Editing a nanobody against glutaredoxin

Target, glutaredoxin: MIEIYGIPKEAYHCYGCISAMKLLDDLGIPYTLKPVFKQVGVDIIPDRDMIEELAGRLNSKSLRFVYPQIFINNEHIGGYKELRAIYDY

Starting nanobody (VHH), numbered sequentially along the chain: QVQLVESGGGLVQPGGSLRLSCAASGFTGSIDYFAWFRQAPGKEREGVSWLNSKTGRPTYVDSVKDRFTISRHNANNTVYLQMNMLKPEDTAIYYCAAFVIEPRPGSIVIDFYWGQGTQVTVSS

Structure prediction before any mutation:
């Protein structure tokens, strides 16, 4: 199971997030996007609950992260570069 | 040093009003969003209101809509929450928050800053 904590393109352009999802989509590999932004009214704002979930999984006292953050079978592998090294050799 | 300091909490009767203030200092870049969160006894922390700093557009959860107003003083990064028609269920610690979005090559960093909170108690 692959989980991607990432930024939806409606919020900000995140090349690593877009590229990770495209790589997996092109390979037909399923994944779950866990967006760190949420829709509130007409705005898309940071989702503190999702960011705190990520912090808990990384055992981090900080909420400051680089995106995307990717897990394979509950193991943190890093971001797009690490995903690509696994699947796009 | 980045700092968010809340003030203006207190004890008020149902139907009363309070104005919370949040002074933001030490930020080197612009703040993308301000927010107010609250945590009632025995409950999870919840978002109450957000202010998009770029557009000036406020957003509210339904339970406070038309009673609470988020606003900003243009000159000094002070954010307010005007709370009217207060109810016992509004009793909580209220937290100010700020979000800073930092673009990076191929990535985004989100910084989240959190105040110490100010107590609001609505009781007859």

All structures and effects on binding described here were predicted by a model, and none was measured in a laboratory.

Step 1 made the edit I110→W in the binder's CDR3, and the rank stayed about the same. Isoleucine had rested against target F37, P46, I51 and Y67. Tryptophan lost I51, reached target I7 and Y12, and formed a backbone hydrogen bond with target F65. This largely hydrophobic patch apparently had room for a big ring without rewarding it. The starting design remained the incumbent.

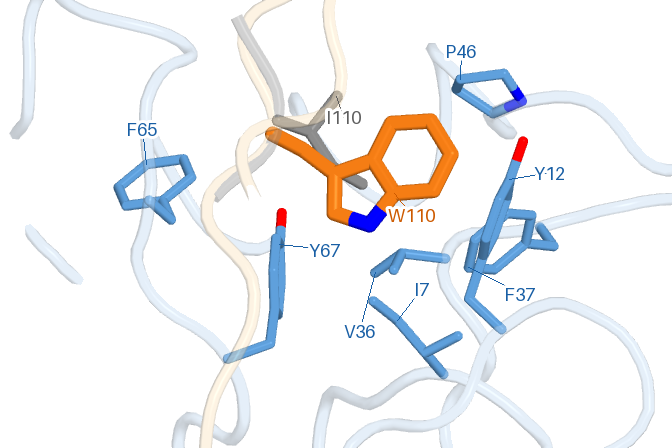
I110→W with target I7, Y12, F37, P46, F65 and Y67, showing the old side chain in gray, the new one in orange and target residues in blue. Here and below, any dashes link polar atoms that lie close in one sampled model; the text goes by what most predictions agree on, which may be fewer bonds.

Step 2, N52→W in CDR2, ranked level with the incumbent and was set aside. Asparagine had hydrogen-bonded to target D43, whereas tryptophan found no consistent partner. Binder T59 picked up a hydrogen bond to D43, perhaps compensating, while binder R57 lost contact with target V42.

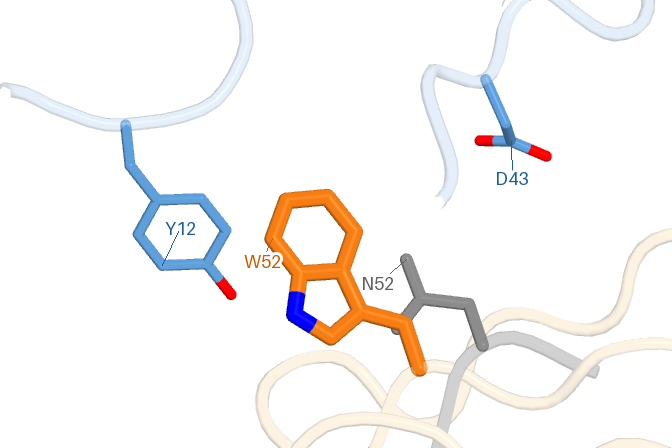
N52→W with target Y12 and D43.

In step 3, D32→Y in CDR1 left the modelled interaction essentially unchanged. Aspartate had only grazed target Y12, and tyrosine settled against it. Binder Y33 gained a hydrogen bond to target D43, and binder I110 reached target I7. The added contacts brought no advantage in rank, and the edit was not kept.

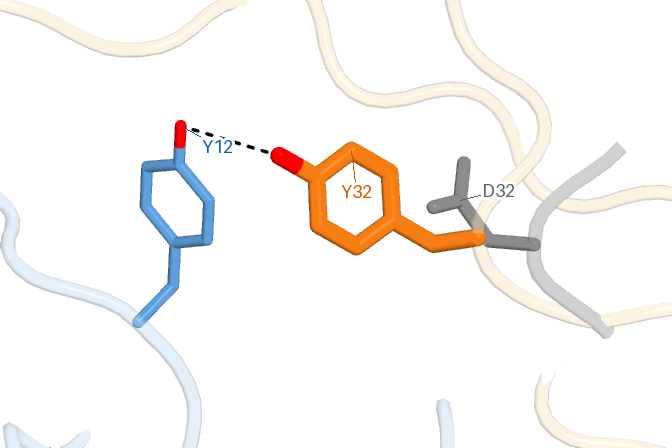
D32→Y with target Y12.

Step 4 tried F99→L in CDR3, which tied with the incumbent and did not replace it. Leucine lay against target P46 as phenylalanine had, suggesting that this contact did not need an aromatic ring. Elsewhere, binder T59 and I110 gained contacts with target D43 and I7, while binder Y33 and R57 lost theirs with target I45 and V42.

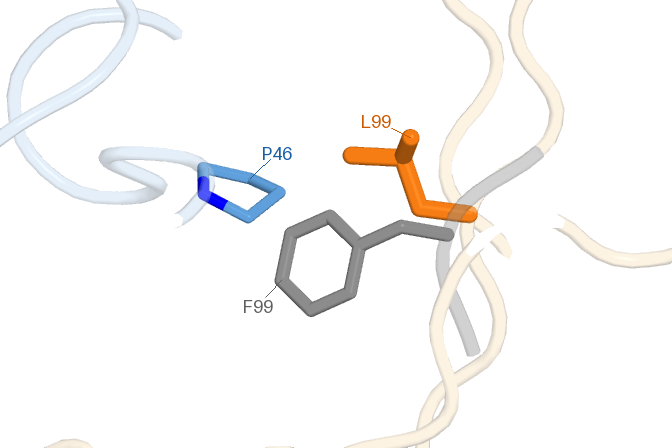
F99→L with target P46.

Step 5 combined V109→S and I110→Y in CDR3, and the modelled interaction got weaker. Valine had leaned on target R64 and V66, and isoleucine on the patch around target F37 and Y67. The variant could not be placed reliably, so its contacts were unknown. Adding hydroxyl groups to a nonpolar stretch may have been costly, but neither edit could be blamed alone. Both were dropped.

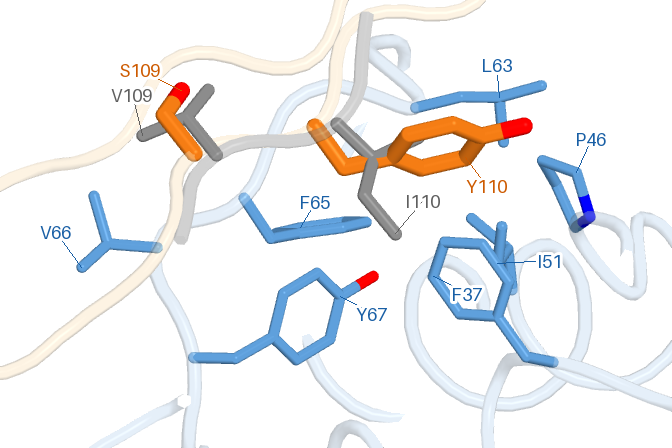
V109→S and I110→Y with target F37, P46, I51, L63, F65, V66 and Y67.

Step 6 paired F99→L with S107→A in CDR3, with no real change in rank. Leucine again met target P46. Serine had skimmed target C14, V66 and Y67, and alanine skimmed only the latter two. Binder I110 and F112 gained contacts with target I7 and P46, respectively, but the starting design stayed the incumbent.

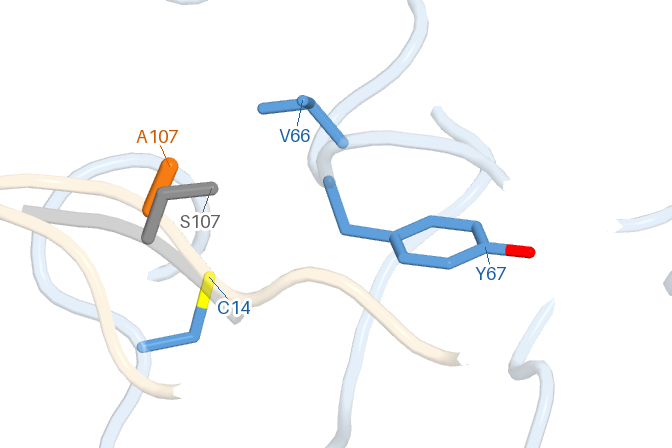
S107→A with target C14, V66 and Y67.

With F99→K in step 7, the design ranked worse and was discarded. Phenylalanine had covered target P46, and the model gave no dependable position for lysine. Since leucine had been tolerated, the likely difficulty was putting a charge against the nonpolar proline ring.

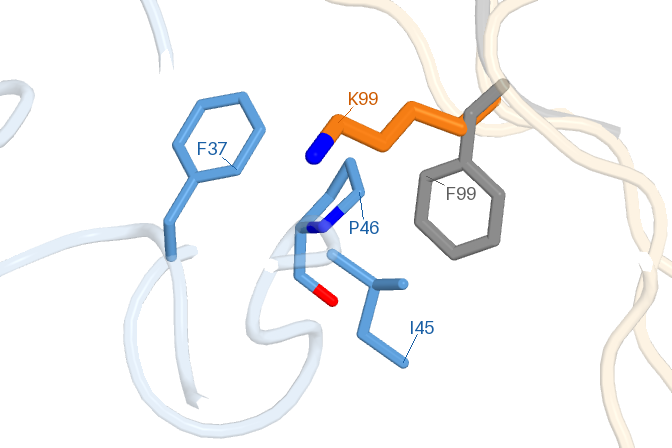
F99→K, laid onto the earlier design's pose, with target F37, I45 and P46.

Step 8 introduced N52→R in CDR2, and the modelled interaction got stronger. Asparagine's hydrogen bond to target D43 gave way to only glancing contact with target Y12 and D43, and binder I110 gained target I7. These contacts did not readily explain the gain. Attraction between arginine and the acidic D43, which neither asparagine nor tryptophan could offer through charge, was one possibility. This design became the incumbent.

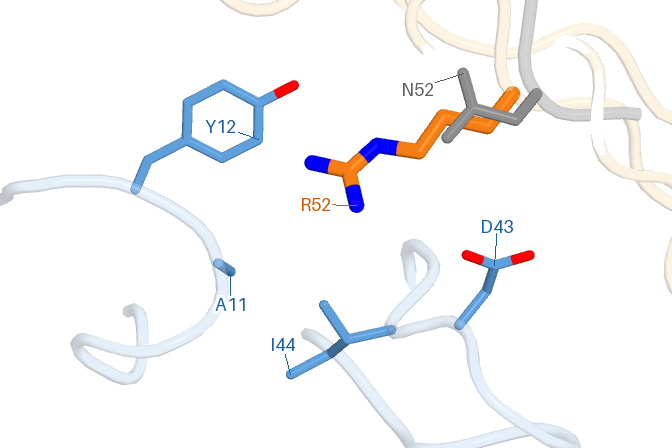
N52→R with target A11, Y12, D43 and I44.

Step 9 made D32→A in CDR1 and R52→T in CDR2, and ranked far worse than the new incumbent. Both original residues had brushed target Y12, and the arginine also target D43. No trustworthy arrangement emerged for the variant. It removed the recently favored arginine, but the loss could not be divided between the edits, and neither was kept.

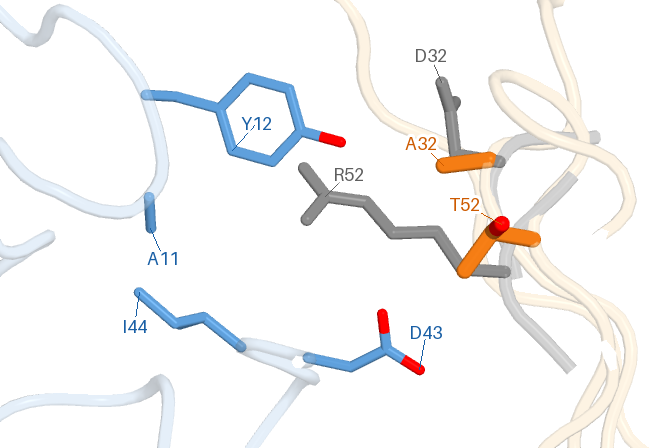
D32→A and R52→T with target A11, Y12, D43 and I44.

In step 10, D32→P alone made the modelled interaction far weaker and was rejected. Aspartate's marginal contact with target Y12 hardly accounted for so large a drop, and the variant's placement was uncertain. Tyrosine had been tolerated here in the starting design, so proline may have distorted CDR1 by restricting its backbone.

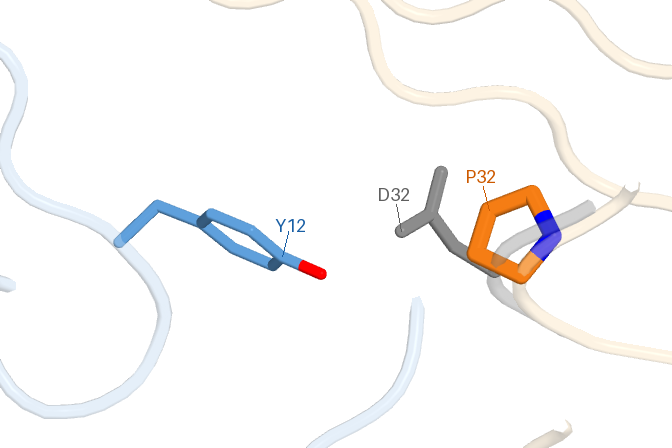
D32→P with target Y12.

Step 11, R57→K in CDR2, ranked worse. Arginine had lain against target V42, while lysine lay against target D43, and binder R52 gained a salt bridge to that aspartate. The charge was conserved, so arginine's longer reach or flat guanidinium group may have mattered more than the new bridge. R57 was retained.

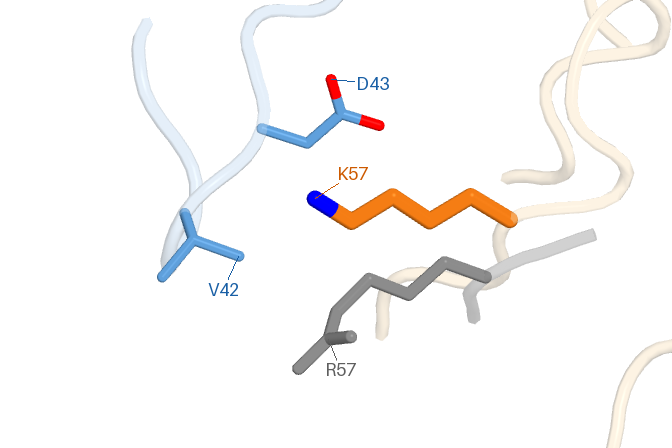
R57→K with target V42 and D43.

Step 12 tested F99→N in CDR3 and weakened the modelled interaction. Phenylalanine's contact with target P46 was replaced by a prediction too uncertain to read. Taken with leucine and lysine, the result suggested that this position needed a hydrophobic side chain, since even an uncharged polar one fared poorly. The incumbent stood.

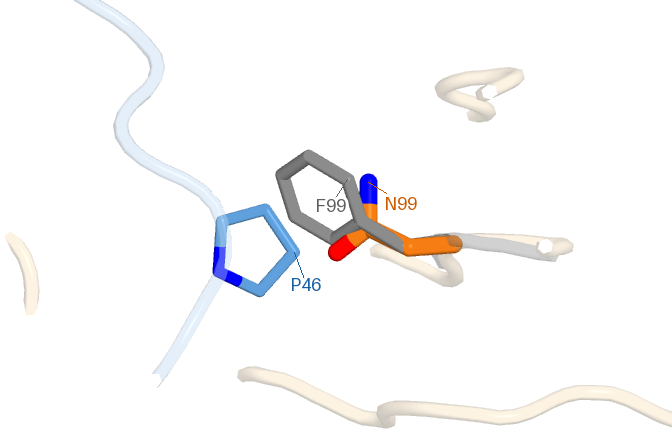
F99→N with target P46.

Step 13 made G106→D in CDR3, and the design ranked far better. Aspartate preserved glycine's backbone hydrogen bond with target G16 and added contact with target Y15. Binder framework residue W114 reached target L63, while binder R57 left target V42. A side chain here may have both supplied surface against Y15 and steadied a flexible loop; no salt bridge appeared to implicate its charge. The new incumbent carried R52 and D106.

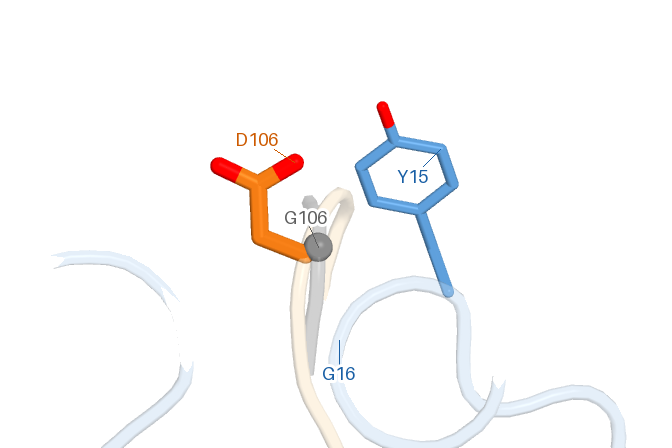
G106→D with target Y15 and G16.

Step 14 applied S107→A by itself, and the modelled interaction got weaker. Serine and alanine both made only faint contact with target C14, V66 and Y67, but neighboring binder I108 lost target Y12. The same edit had made no evident difference alongside F99→L in step 6, so its cost may have depended on the surrounding loop, which now held D106. Serine stayed.

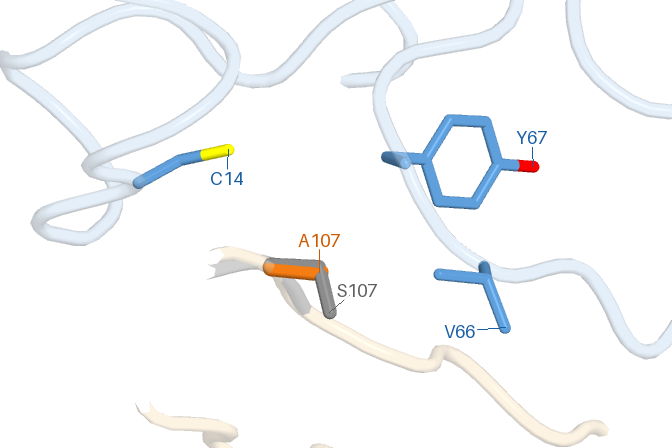
S107→A with target C14, V66 and Y67.

In step 15, D111→S in CDR3 ranked better. Aspartate had formed a salt bridge with target R64; serine stayed against that arginine and hydrogen-bonded to it instead. Binder Y33 lost its hydrogen bond to the backbone of target I44. The contacts alone did not explain the improvement, though serine may have satisfied R64 at a lower cost in shedding water. S111 joined the incumbent.

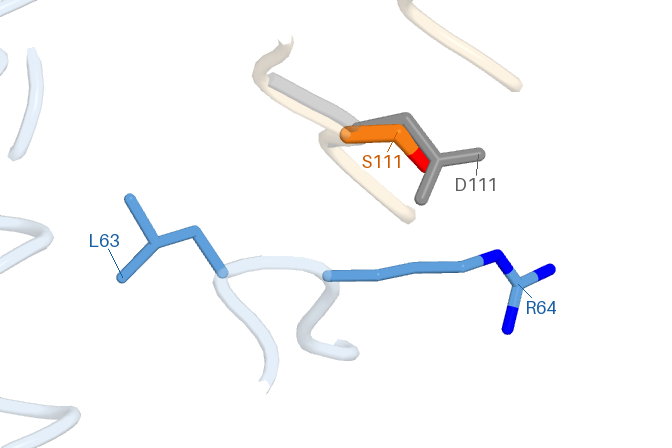
D111→S with target L63 and R64.

Step 16 brought F99→I and I101→F together in CDR3, and the modelled interaction grew stronger. Their partners were unchanged: target P46 for position 99, and target Y12 and F37 for position 101. Binder T59 gained contact with target D43 and I45, while binder Y33 lost target Y12, F37 and I45. Isoleucine kept position 99 hydrophobic, and phenylalanine plausibly suited its aromatic neighbors, but neither edit was tested alone. Both were kept.

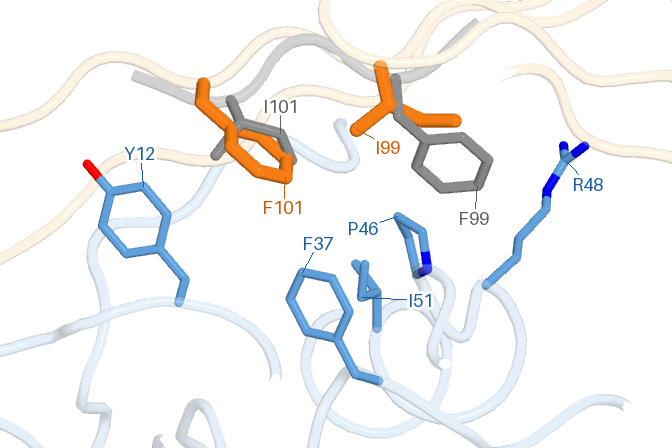
F99→I and I101→F with target Y12, F37, P46, R48 and I51.

That incumbent was the best design overall. It carried N52→R, F99→I, I101→F, G106→D and D111→S, ranked far better than the start, and had a confidently predicted interface.

Final sequence: QVQLVESGGGLVQPGGSLRLSCAASGFTGSIDYFAWFRQAPGKEREGVSWLRSKTGRPTYVDSVKDRFTISRHNANNTVYLQMNMLKPEDTAIYYCAAIVFEPRPDSIVISFYWGQGTQVTVSS

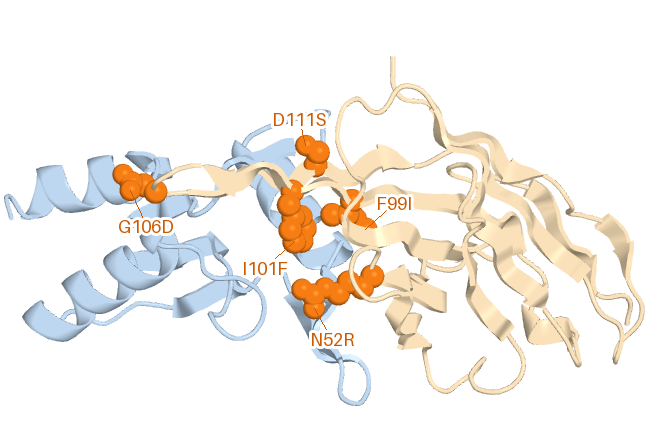
The final complex, with the target in pale blue, the binder in pale orange and side chains that differ from the start as orange spheres.

The predictions favored an interface carried mainly by CDR3, with backbone hydrogen bonds from binder D106, I108, I110 and F112 to target G16, Y67, F65 and L63, respectively. Around these, they favored hydrophobic side chains: at binder position 99 against target P46, at 101 against target Y12 and F37, at 109 against target V66, and at 110 against target I7, F37 and Y67. Binder W50 covered target V40 and I45, and the binder's framework residues F37, R45 and W114 met target R48, although none of these four was edited.

Among the binder's polar positions, the predictions preferred aspartate to glycine at 106 beside target Y15, the edit with the clearest gain, and serine to aspartate at 111 beside target R64. They also favored serine at 107 in the later loop, and arginine at both 52 and 57 near target D43, even though R52 held no firm contact in the final complex. They disfavored lysine or asparagine at 99, proline at 32 and lysine at 57, as well as the pairs V109→S with I110→Y and D32→A with R52→T.